The target is a DUF551 domain-containing protein from Haemophilus.

Target sequence: MSENNGWIKYDSCPPSEDGFFIAYCPEYDIPVNVAFYCADLCGFTEFTDDEVTHWQPLPQPPEE

Starting nanobody, numbered sequentially along the chain: QVQLQESGGGLVQPGGSLRLSCAASGTSVSLYNFGWYRQAPGKERELVASIASNGLIKYAESVEGRFTISRDNVKNTLYLQMNSLKPEDTAMYYCRDFMTNSWGQGTQVTVSS

Co-folded model of the target and the binder:
Amino acid sequence: MSENNGWIKYDSCPPSEDGFFIAYCPEYDIPVNVAFYCADLCGFTEFTDDEVTHWQPLPQPPEE
Amino acid sequence: QVQLQESGGGLVQPGGSLRLSCAASGTSVSLYNFGWYRQAPGKERELVASIASNGLIKYAESVEGRFTISRDNVKNTLYLQMNSLKPEDTAMYYCRDFMTNSWGQGTQVTVSS
Repeated sequence: MSENNGWIKYDSCPPSEDGFFIAYCPEYDIPVNVAFYCADLCGFTEFTDDEVTHWQPLPQPPEE
Repeated sequence: QVQLQESGGGLVQPGGSLRLSCAASGTSVSLYNFGWYRQAPGKERELVASIASNGLIKYAESVEGRFTISRDNVKNTLYLQMNSLKPEDTAMYYCRDFMTNSWGQGTQVTVSS
């Protein structure tokens, strides 16, 4: 979905499983981060929940 | 190859303390995200503490205020200081490197009178 450049609102629709995702953390100088979501924590290991506003899946690998 | 080796478990009375260690090789406790998990008999494995590469620490509510996760970058070792231990803390404890999804073999903690 290109309507929000692929961003998904974190508080209403967090990731459903463990994995690496792109997290948007607007209070940081570099707000776009690859981070690990841990379902057991219900959160990213690198950020508190209030620091993350959006997330999206990692892009697919480049085509050959 | 990533290898993780837990140690420091044992038998302890309620209210006692233990410090667990996780010696890491083939990975870096300072560069990657690590956590301590536990699994009691008949239960699912659960996260008790995590420390991210940026230093952010998180705890499960059941252990907050009693357990402290830390790391020693020189020894490449992750620690879990467990104070005020309760019988419900009895479990096999594992460390995990989230980046490589690597686990140690575990160390048993038993809290009983």

All structures and binding outcomes here are computed predictions, not measurements.

## Proline at 33

Does proline in place of the binder's Asn33, in CDR1, sacrifice binding strength?

Prediction: No, strength improves. Asparagine hydrogen-bonds to the target's Glu46, whereas proline rests against its Phe20 and Phe36. A nonpolar ring probably suits these aromatic strand residues well. Elsewhere, the binder's Tyr37 gains a hydrogen bond to target Asp40, and its Phe98 meets target Cys38. This variant becomes the running best.

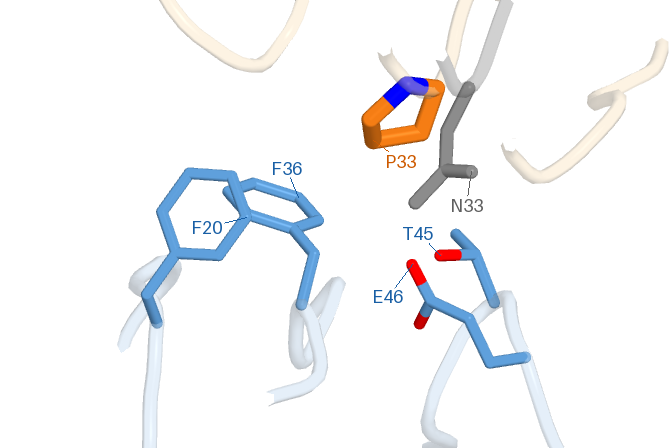
Proline (orange) in place of binder Asn33 (gray), with target Phe20, Phe36, Thr45 and Glu46 (blue). These views use one predicted model apiece and draw its polar contacts as dashes; the description keeps to bonds found in a majority of the models.

## Lysine at 98

Does lysine in place of Phe98, in CDR3, make the binder less effective at binding the target?

Prediction: Yes, far less effective. Phenylalanine lies against the target's Phe36 and Cys38, while the lysine variant has no reliable bound arrangement. A flexible, charged chain is likely a poor substitute for a flat ring on this nonpolar patch. Phe98 stays.

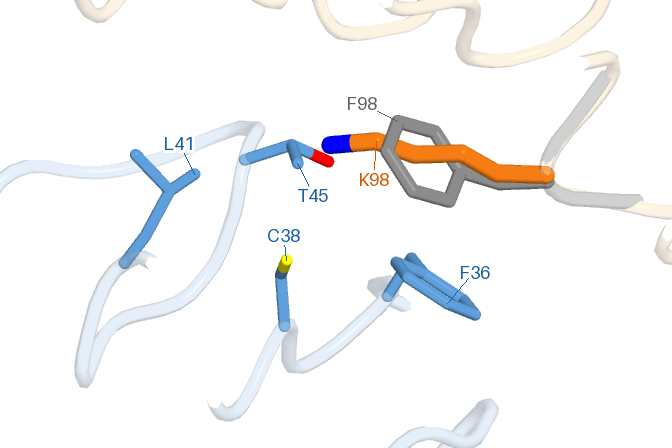
Lysine in place of Phe98, overlaid on the earlier design's pose, with target Phe36, Cys38, Leu41 and Thr45.

## Histidine at 96

Does histidine in place of the binder's Arg96, in CDR3, improve recognition of the target?

Prediction: No, recognition worsens. Arginine forms a salt bridge with Asp18 in a target loop. Histidine, shorter and mostly neutral, keeps no lasting contact, although that alone does not establish the lost bridge as the cause. Arg96 stays.

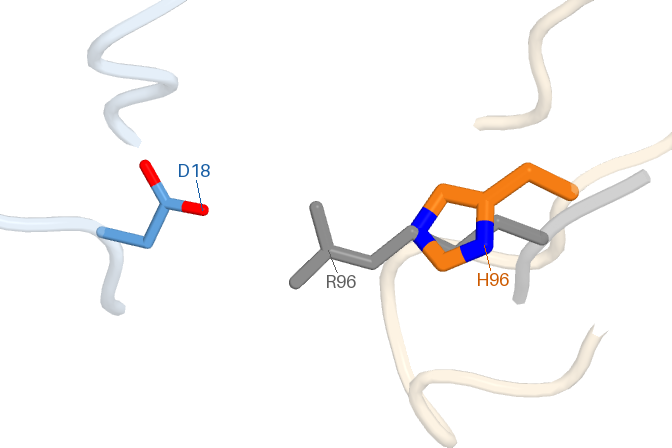
Histidine in place of Arg96, with target Asp18.

## Glycine at 56

How does glycine in place of the binder's Leu56, in CDR2, change affinity?

Prediction: It probably lowers it sharply. Leucine leans on Glu46 and Phe47 in a target loop, and with glycine the complex becomes uncertain. Removing the side chain presumably gives up that packing and may also loosen CDR2. Leu56 is kept.

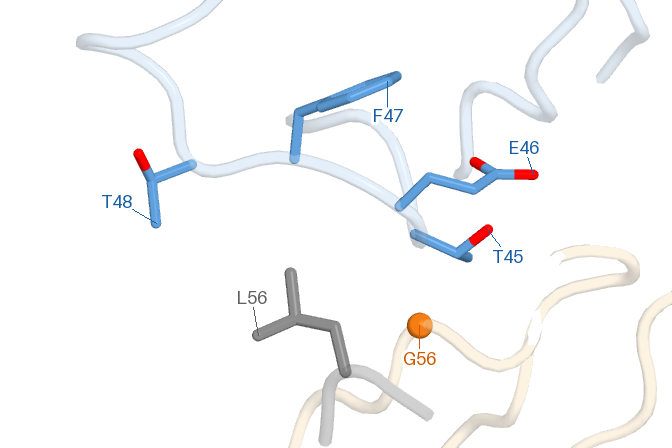
Glycine in place of Leu56, with target Thr45, Glu46, Phe47 and Thr48.

## Lysine at 50, glutamate at 98

Where does a variant with lysine in place of the binder's Ser50, in CDR2, and glutamate in place of its Phe98 land relative to the running best?

Prediction: Far below it. Serine only grazes the target's Leu41 and Thr45, and phenylalanine covers its Phe36 and Cys38. The variant cannot be placed with confidence. Both replacements bring charge to largely nonpolar surfaces, so either could be responsible, and neither is kept.

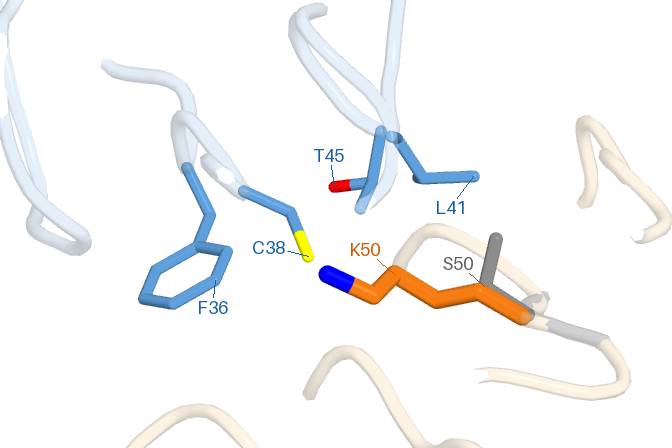
Lysine in place of Ser50, overlaid on the earlier design's pose, with target Phe36, Cys38, Leu41 and Thr45.

## Tyrosine at 50

Does tyrosine in place of the binder's Ser50 cost binding strength?

Prediction: Yes, a great deal. Serine's light touch on target Leu41 and Thr45 might suggest room to spare, yet tyrosine yields no dependable complex. Any gap there is probably too small for an aromatic ring. Ser50 remains in the running best.

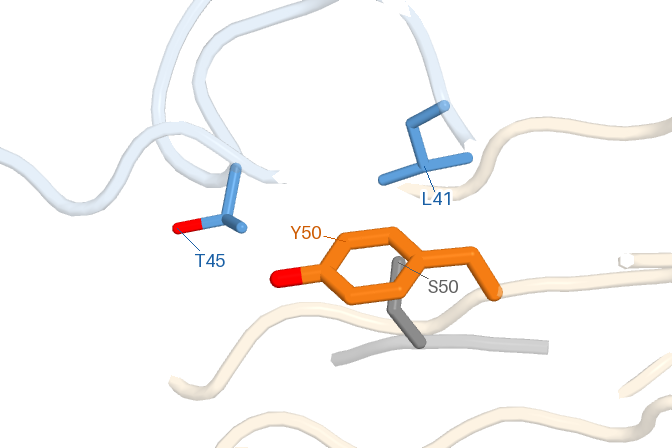
Tyrosine in place of Ser50, with target Leu41 and Thr45.

## Valine at 98

Does valine in place of Phe98 leave the binder less effective?

Prediction: Yes, less effective. The phenylalanine ring that meets target Phe36 and Cys38 is gone, and the variant's position on the target is unclear. Valine costs less than lysine does, which suggests that nonpolar character helps but that the ring's reach and shape matter too. Phe98 is retained.

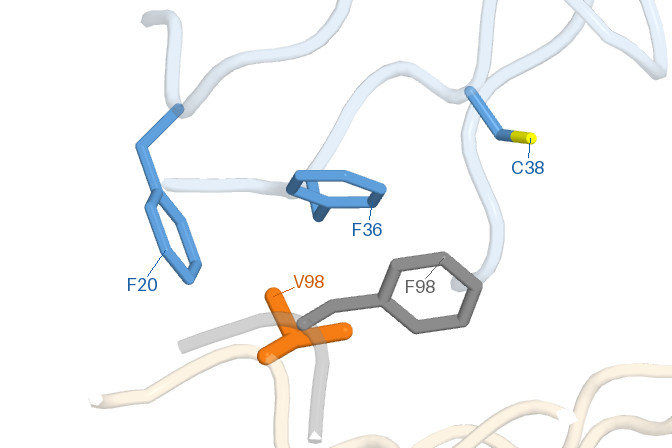
Valine in place of Phe98, with target Phe20, Phe36 and Cys38.

## Asparagine at 52

Does asparagine in place of the binder's Ala52, in CDR2, confer better recognition?

Prediction: No, recognition is much worse. Alanine's methyl group nestles against the target's Thr45 and Glu46. With asparagine no convincing complex emerges, perhaps because a larger, polar group cannot fit where the two loops meet. Ala52 stays.

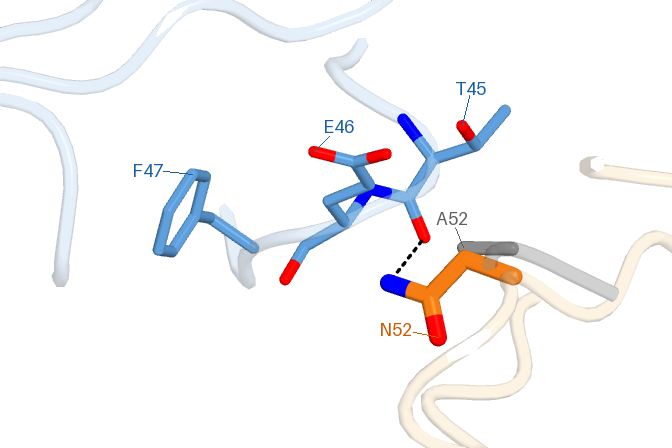
Asparagine in place of Ala52, with target Thr45, Glu46 and Phe47.

## Threonine at 52

What does threonine in place of the binder's Ala52 do to affinity?

Prediction: It probably lowers it greatly. Alanine's fit against target Thr45 and Glu46 again gives way to an uncertain arrangement. Threonine is only modestly larger, but it branches right beside the backbone, so the space here seems very tight. Alanine is kept.

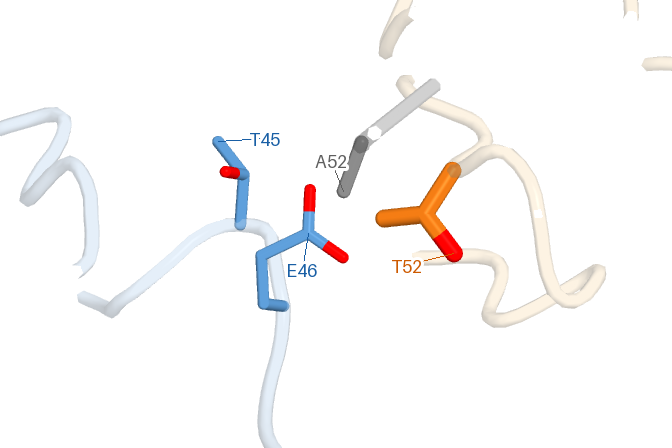
Threonine in place of Ala52, with target Thr45 and Glu46.

## Leucine at 54, phenylalanine at 56

With leucine in place of Asn54 and phenylalanine in place of Leu56, both in the binder's CDR2, how does the variant compare with the running best?

Prediction: It falls below. Asn54 touches target Glu46 and hydrogen-bonds to its backbone, while Leu56 lies along target Glu46 and Phe47. The variant's contacts cannot be trusted. A leucine side chain cannot make that hydrogen bond, and phenylalanine may fit awkwardly, but their effects cannot be separated. Both are dropped.

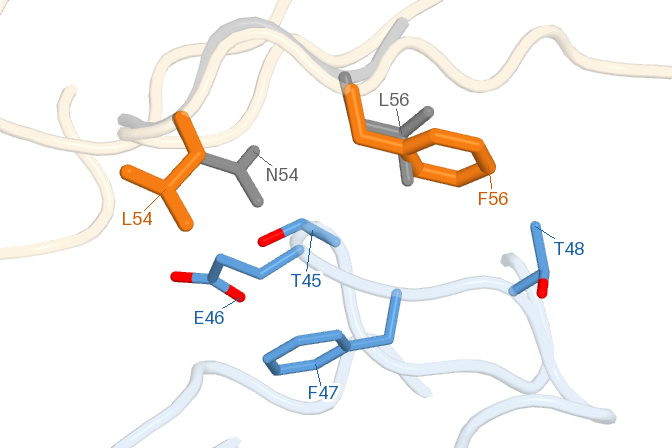
Leucine in place of Asn54 and phenylalanine in place of Leu56, with target Thr45, Glu46, Phe47 and Thr48.

## Serine at 52, leucine at 98

Do serine in place of the binder's Ala52 and leucine in place of its Phe98 sacrifice binding strength?

Prediction: Yes, heavily. The original residues sit on different patches, alanine on target Thr45 and Glu46 and phenylalanine on target Phe36 and Cys38. The variant finds no settled placement. Adding a hydroxyl at a close contact could hurt, as could losing the aromatic ring, so neither replacement can be singled out. The running best stands.

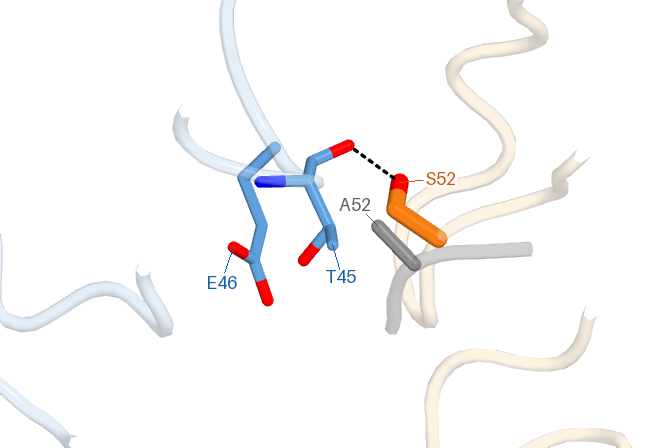
Serine in place of Ala52, with target Thr45 and Glu46.

## Glutamate at 54

Does glutamate in place of Asn54 render the binder less effective?

Prediction: Yes, much less effective. Asparagine hydrogen-bonds to the backbone of target Glu46, while the glutamate variant has no trustworthy bound structure. Glutamate lacks the amide's hydrogen-bond donor and would bring negative charge close to an acidic residue, and both probably count against it. Asn54 stays.

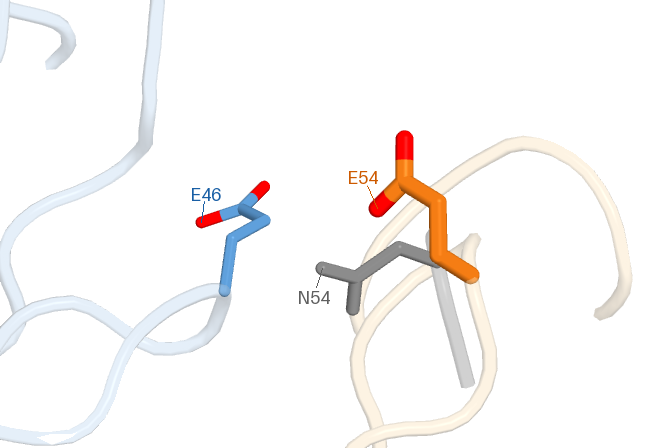
Glutamate in place of Asn54, with target Glu46.

## Alanine at 33

Is the target recognized better with alanine in place of the binder's Pro33?

Prediction: No, recognition worsens. Proline sits against target Phe20 and Phe36, whereas alanine leaves the binding arrangement in doubt. Being small and nonpolar is apparently not enough. Proline's ring may offer more surface, hold CDR1 in a useful shape, or both, and it is kept.

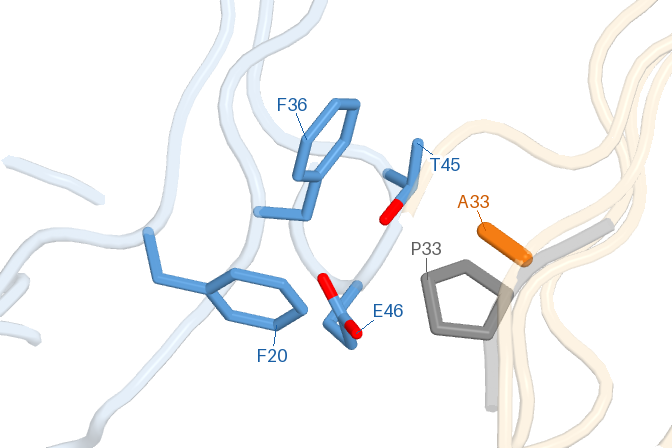
Alanine in place of Pro33, with target Phe20, Phe36, Thr45 and Glu46.

## Threonine at 50

How does threonine in place of the binder's Ser50 change affinity?

Prediction: It probably raises it substantially. Where serine merely brushes target Leu41 and Thr45, threonine packs against both. Its extra methyl group appears to fill a small gap that tyrosine would overfill. This variant, carrying Pro33 and Thr50, becomes the running best.

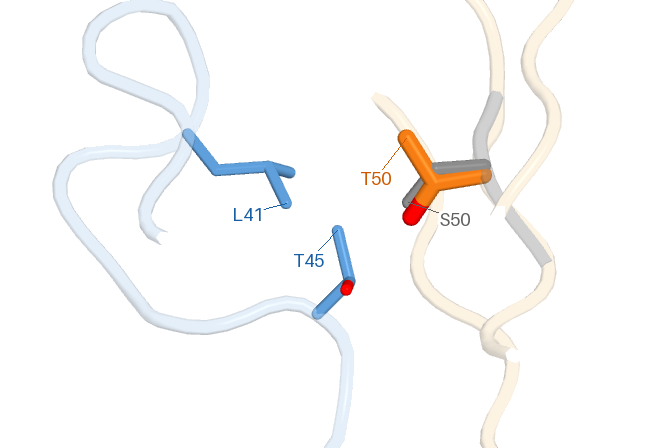
Threonine in place of Ser50, with target Leu41 and Thr45.

## Aspartate at 33

Where does aspartate in place of the binder's Pro33 put the variant relative to the running best?

Prediction: Far below it. Proline now contacts target Phe20, Phe36 and Thr45. Aspartate still touches Thr45 and hydrogen-bonds to it, but loses the aromatic contacts and lies near the like-charged Glu46. The binder's Leu56 and Phe98 also pick up target Thr48 and Thr45, respectively. Lost packing and charge repulsion seem to outweigh these gains, so Pro33 stays.

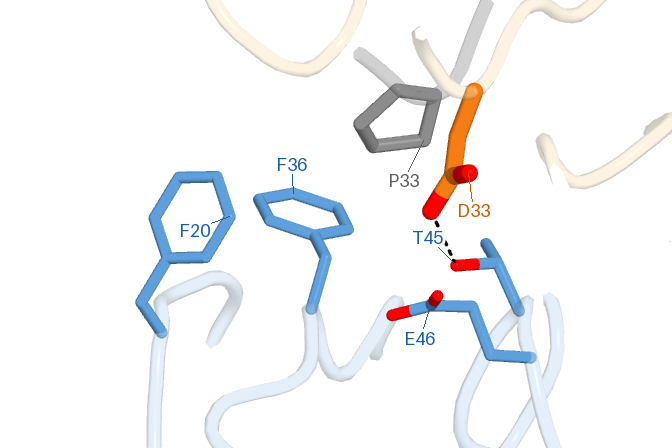
Aspartate in place of Pro33, with target Phe20, Phe36, Thr45 and Glu46.

## Isoleucine at 96

Does isoleucine in place of the binder's Arg96 give up binding strength?

Prediction: No, strength is roughly preserved. The salt bridge to target Asp18 disappears, and isoleucine makes no stable contact in return. The bridge therefore looks dispensable, at least with Thr50 present. The contacts do not explain why histidine, tried before that change, fares worse. With nothing gained, Arg96 stays.

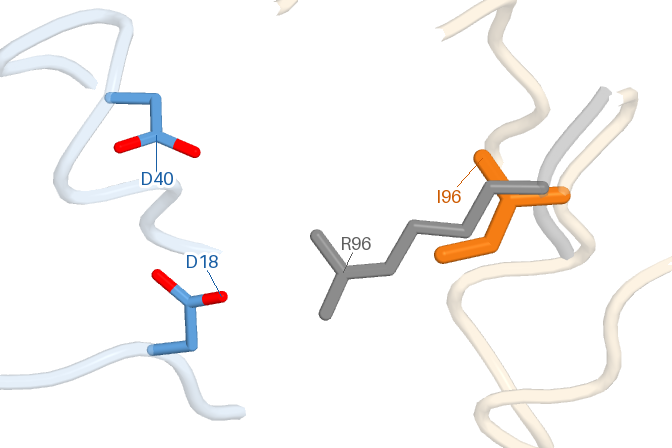
Isoleucine in place of Arg96, with target Asp18 and Asp40.

## Tryptophan at 50

Is the binder less effective with tryptophan in place of Thr50?

Prediction: Yes, by a wide margin. Threonine fits against target Leu41 and Thr45, but tryptophan produces no credible complex. As with tyrosine, the likely trouble is bulk, since a large ring here could hold the surrounding surfaces apart. Thr50 is retained.

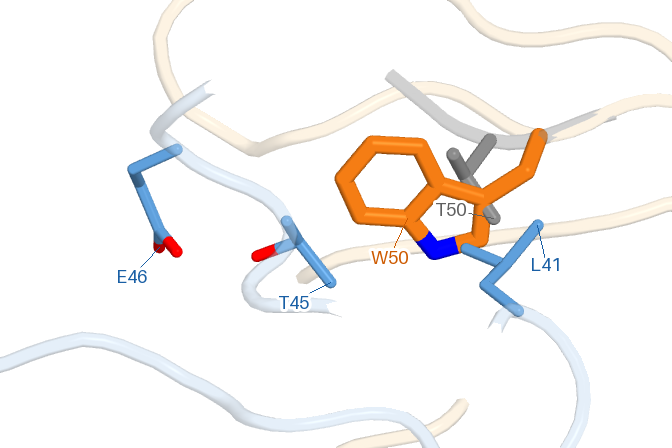
Tryptophan in place of Thr50, with target Leu41, Thr45 and Glu46.

## Proline at 53, arginine at 56

Do proline in place of Ser53 and arginine in place of Leu56, both in the binder's CDR2, improve recognition?

Prediction: Yes, recognition improves. Serine hardly reaches target Glu46, whereas proline rests on it. Arginine gives up leucine's contact with target Phe47 but packs along Thr45 and Glu46. It also hydrogen-bonds to the target's Tyr28 and Glu46 backbone, and forms a salt bridge with its helical Glu51.

A long, positive side chain plausibly suits this acidic area, and proline may steady the binder's loop, but the credit belongs to the pair. Both join the running best.

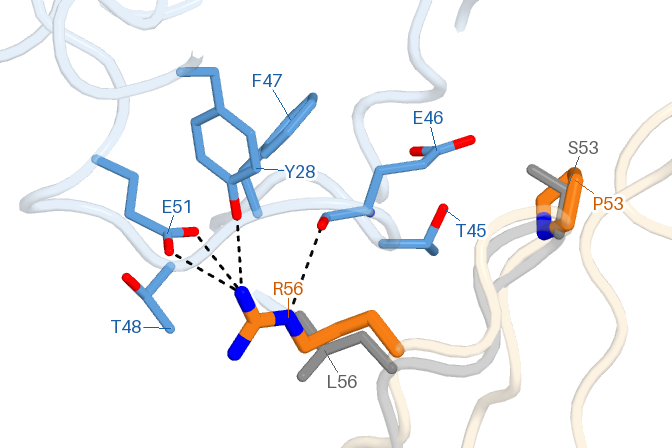
Proline in place of Ser53 and arginine in place of Leu56, with target Tyr28, Thr45, Glu46, Phe47, Thr48 and Glu51.

## Methionine at 52

How is affinity affected by methionine in place of the binder's Ala52?

Prediction: It probably drops steeply. Alanine tucks against target Thr45 and Glu46, while the methionine variant cannot be positioned reliably. Because this nonpolar residue fares badly alongside asparagine and threonine, size seems a better explanation than polarity. Ala52 stays.

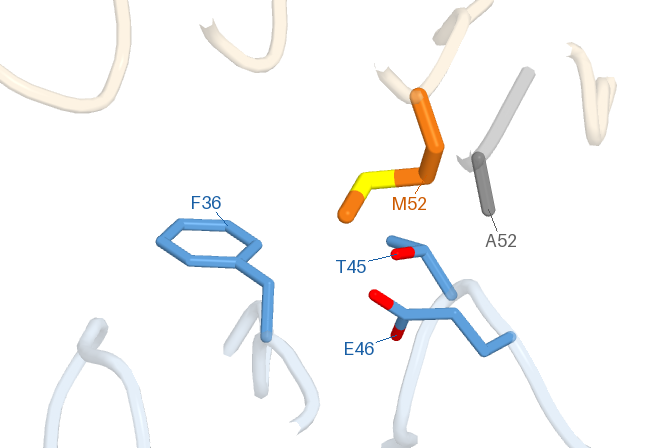
Methionine in place of Ala52, with target Phe36, Thr45 and Glu46.

## What the target wants

The best design overall carries Pro33, Thr50, Pro53 and Arg56. It is predicted to bind far better than the starting nanobody, and its interface is modelled with confidence.

Final sequence: QVQLQESGGGLVQPGGSLRLSCAASGTSVSLYPFGWYRQAPGKERELVATIAPNGRIKYAESVEGRFTISRDNVKNTLYLQMNSLKPEDTAMYYCRDFMTNSWGQGTQVTVSS

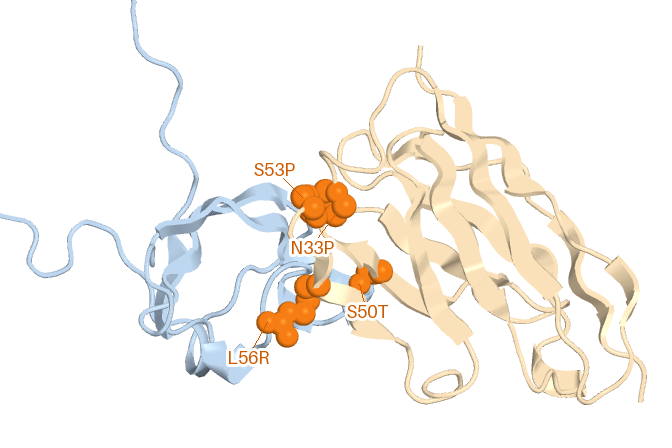
The whole final complex, with the target pale blue, the binder pale orange and the side chains that differ from the start as orange spheres.

On the target's nonpolar patch of Phe20, Phe36 and Cys38, the predictions favor rings: proline at binder position 33 and phenylalanine at 98. Beside target Leu41 and Thr45, they favor threonine at 50, just large enough to make contact. Along the target loop around Glu46, they favor a tiny alanine at 52, a hydrogen-bonding asparagine at 54, and the pairing of Pro53 with an Arg56 that reaches target Tyr28 and Glu51.

The binder's Arg96 bridges to target Asp18 and Asp40 in the final model, though isoleucine does about as well when tried. Binder Tyr37, Leu47, Lys58 and Met99 also touch the target, but are never varied, so their importance is untested.

The predictions argue against large aromatics at binder position 50, anything bigger than alanine at 52, glycine at 56, histidine at 96, and small or charged substitutes for the rings at 33 and 98. They also disfavor acidic residues at 33 and 54, close to the target's Glu46.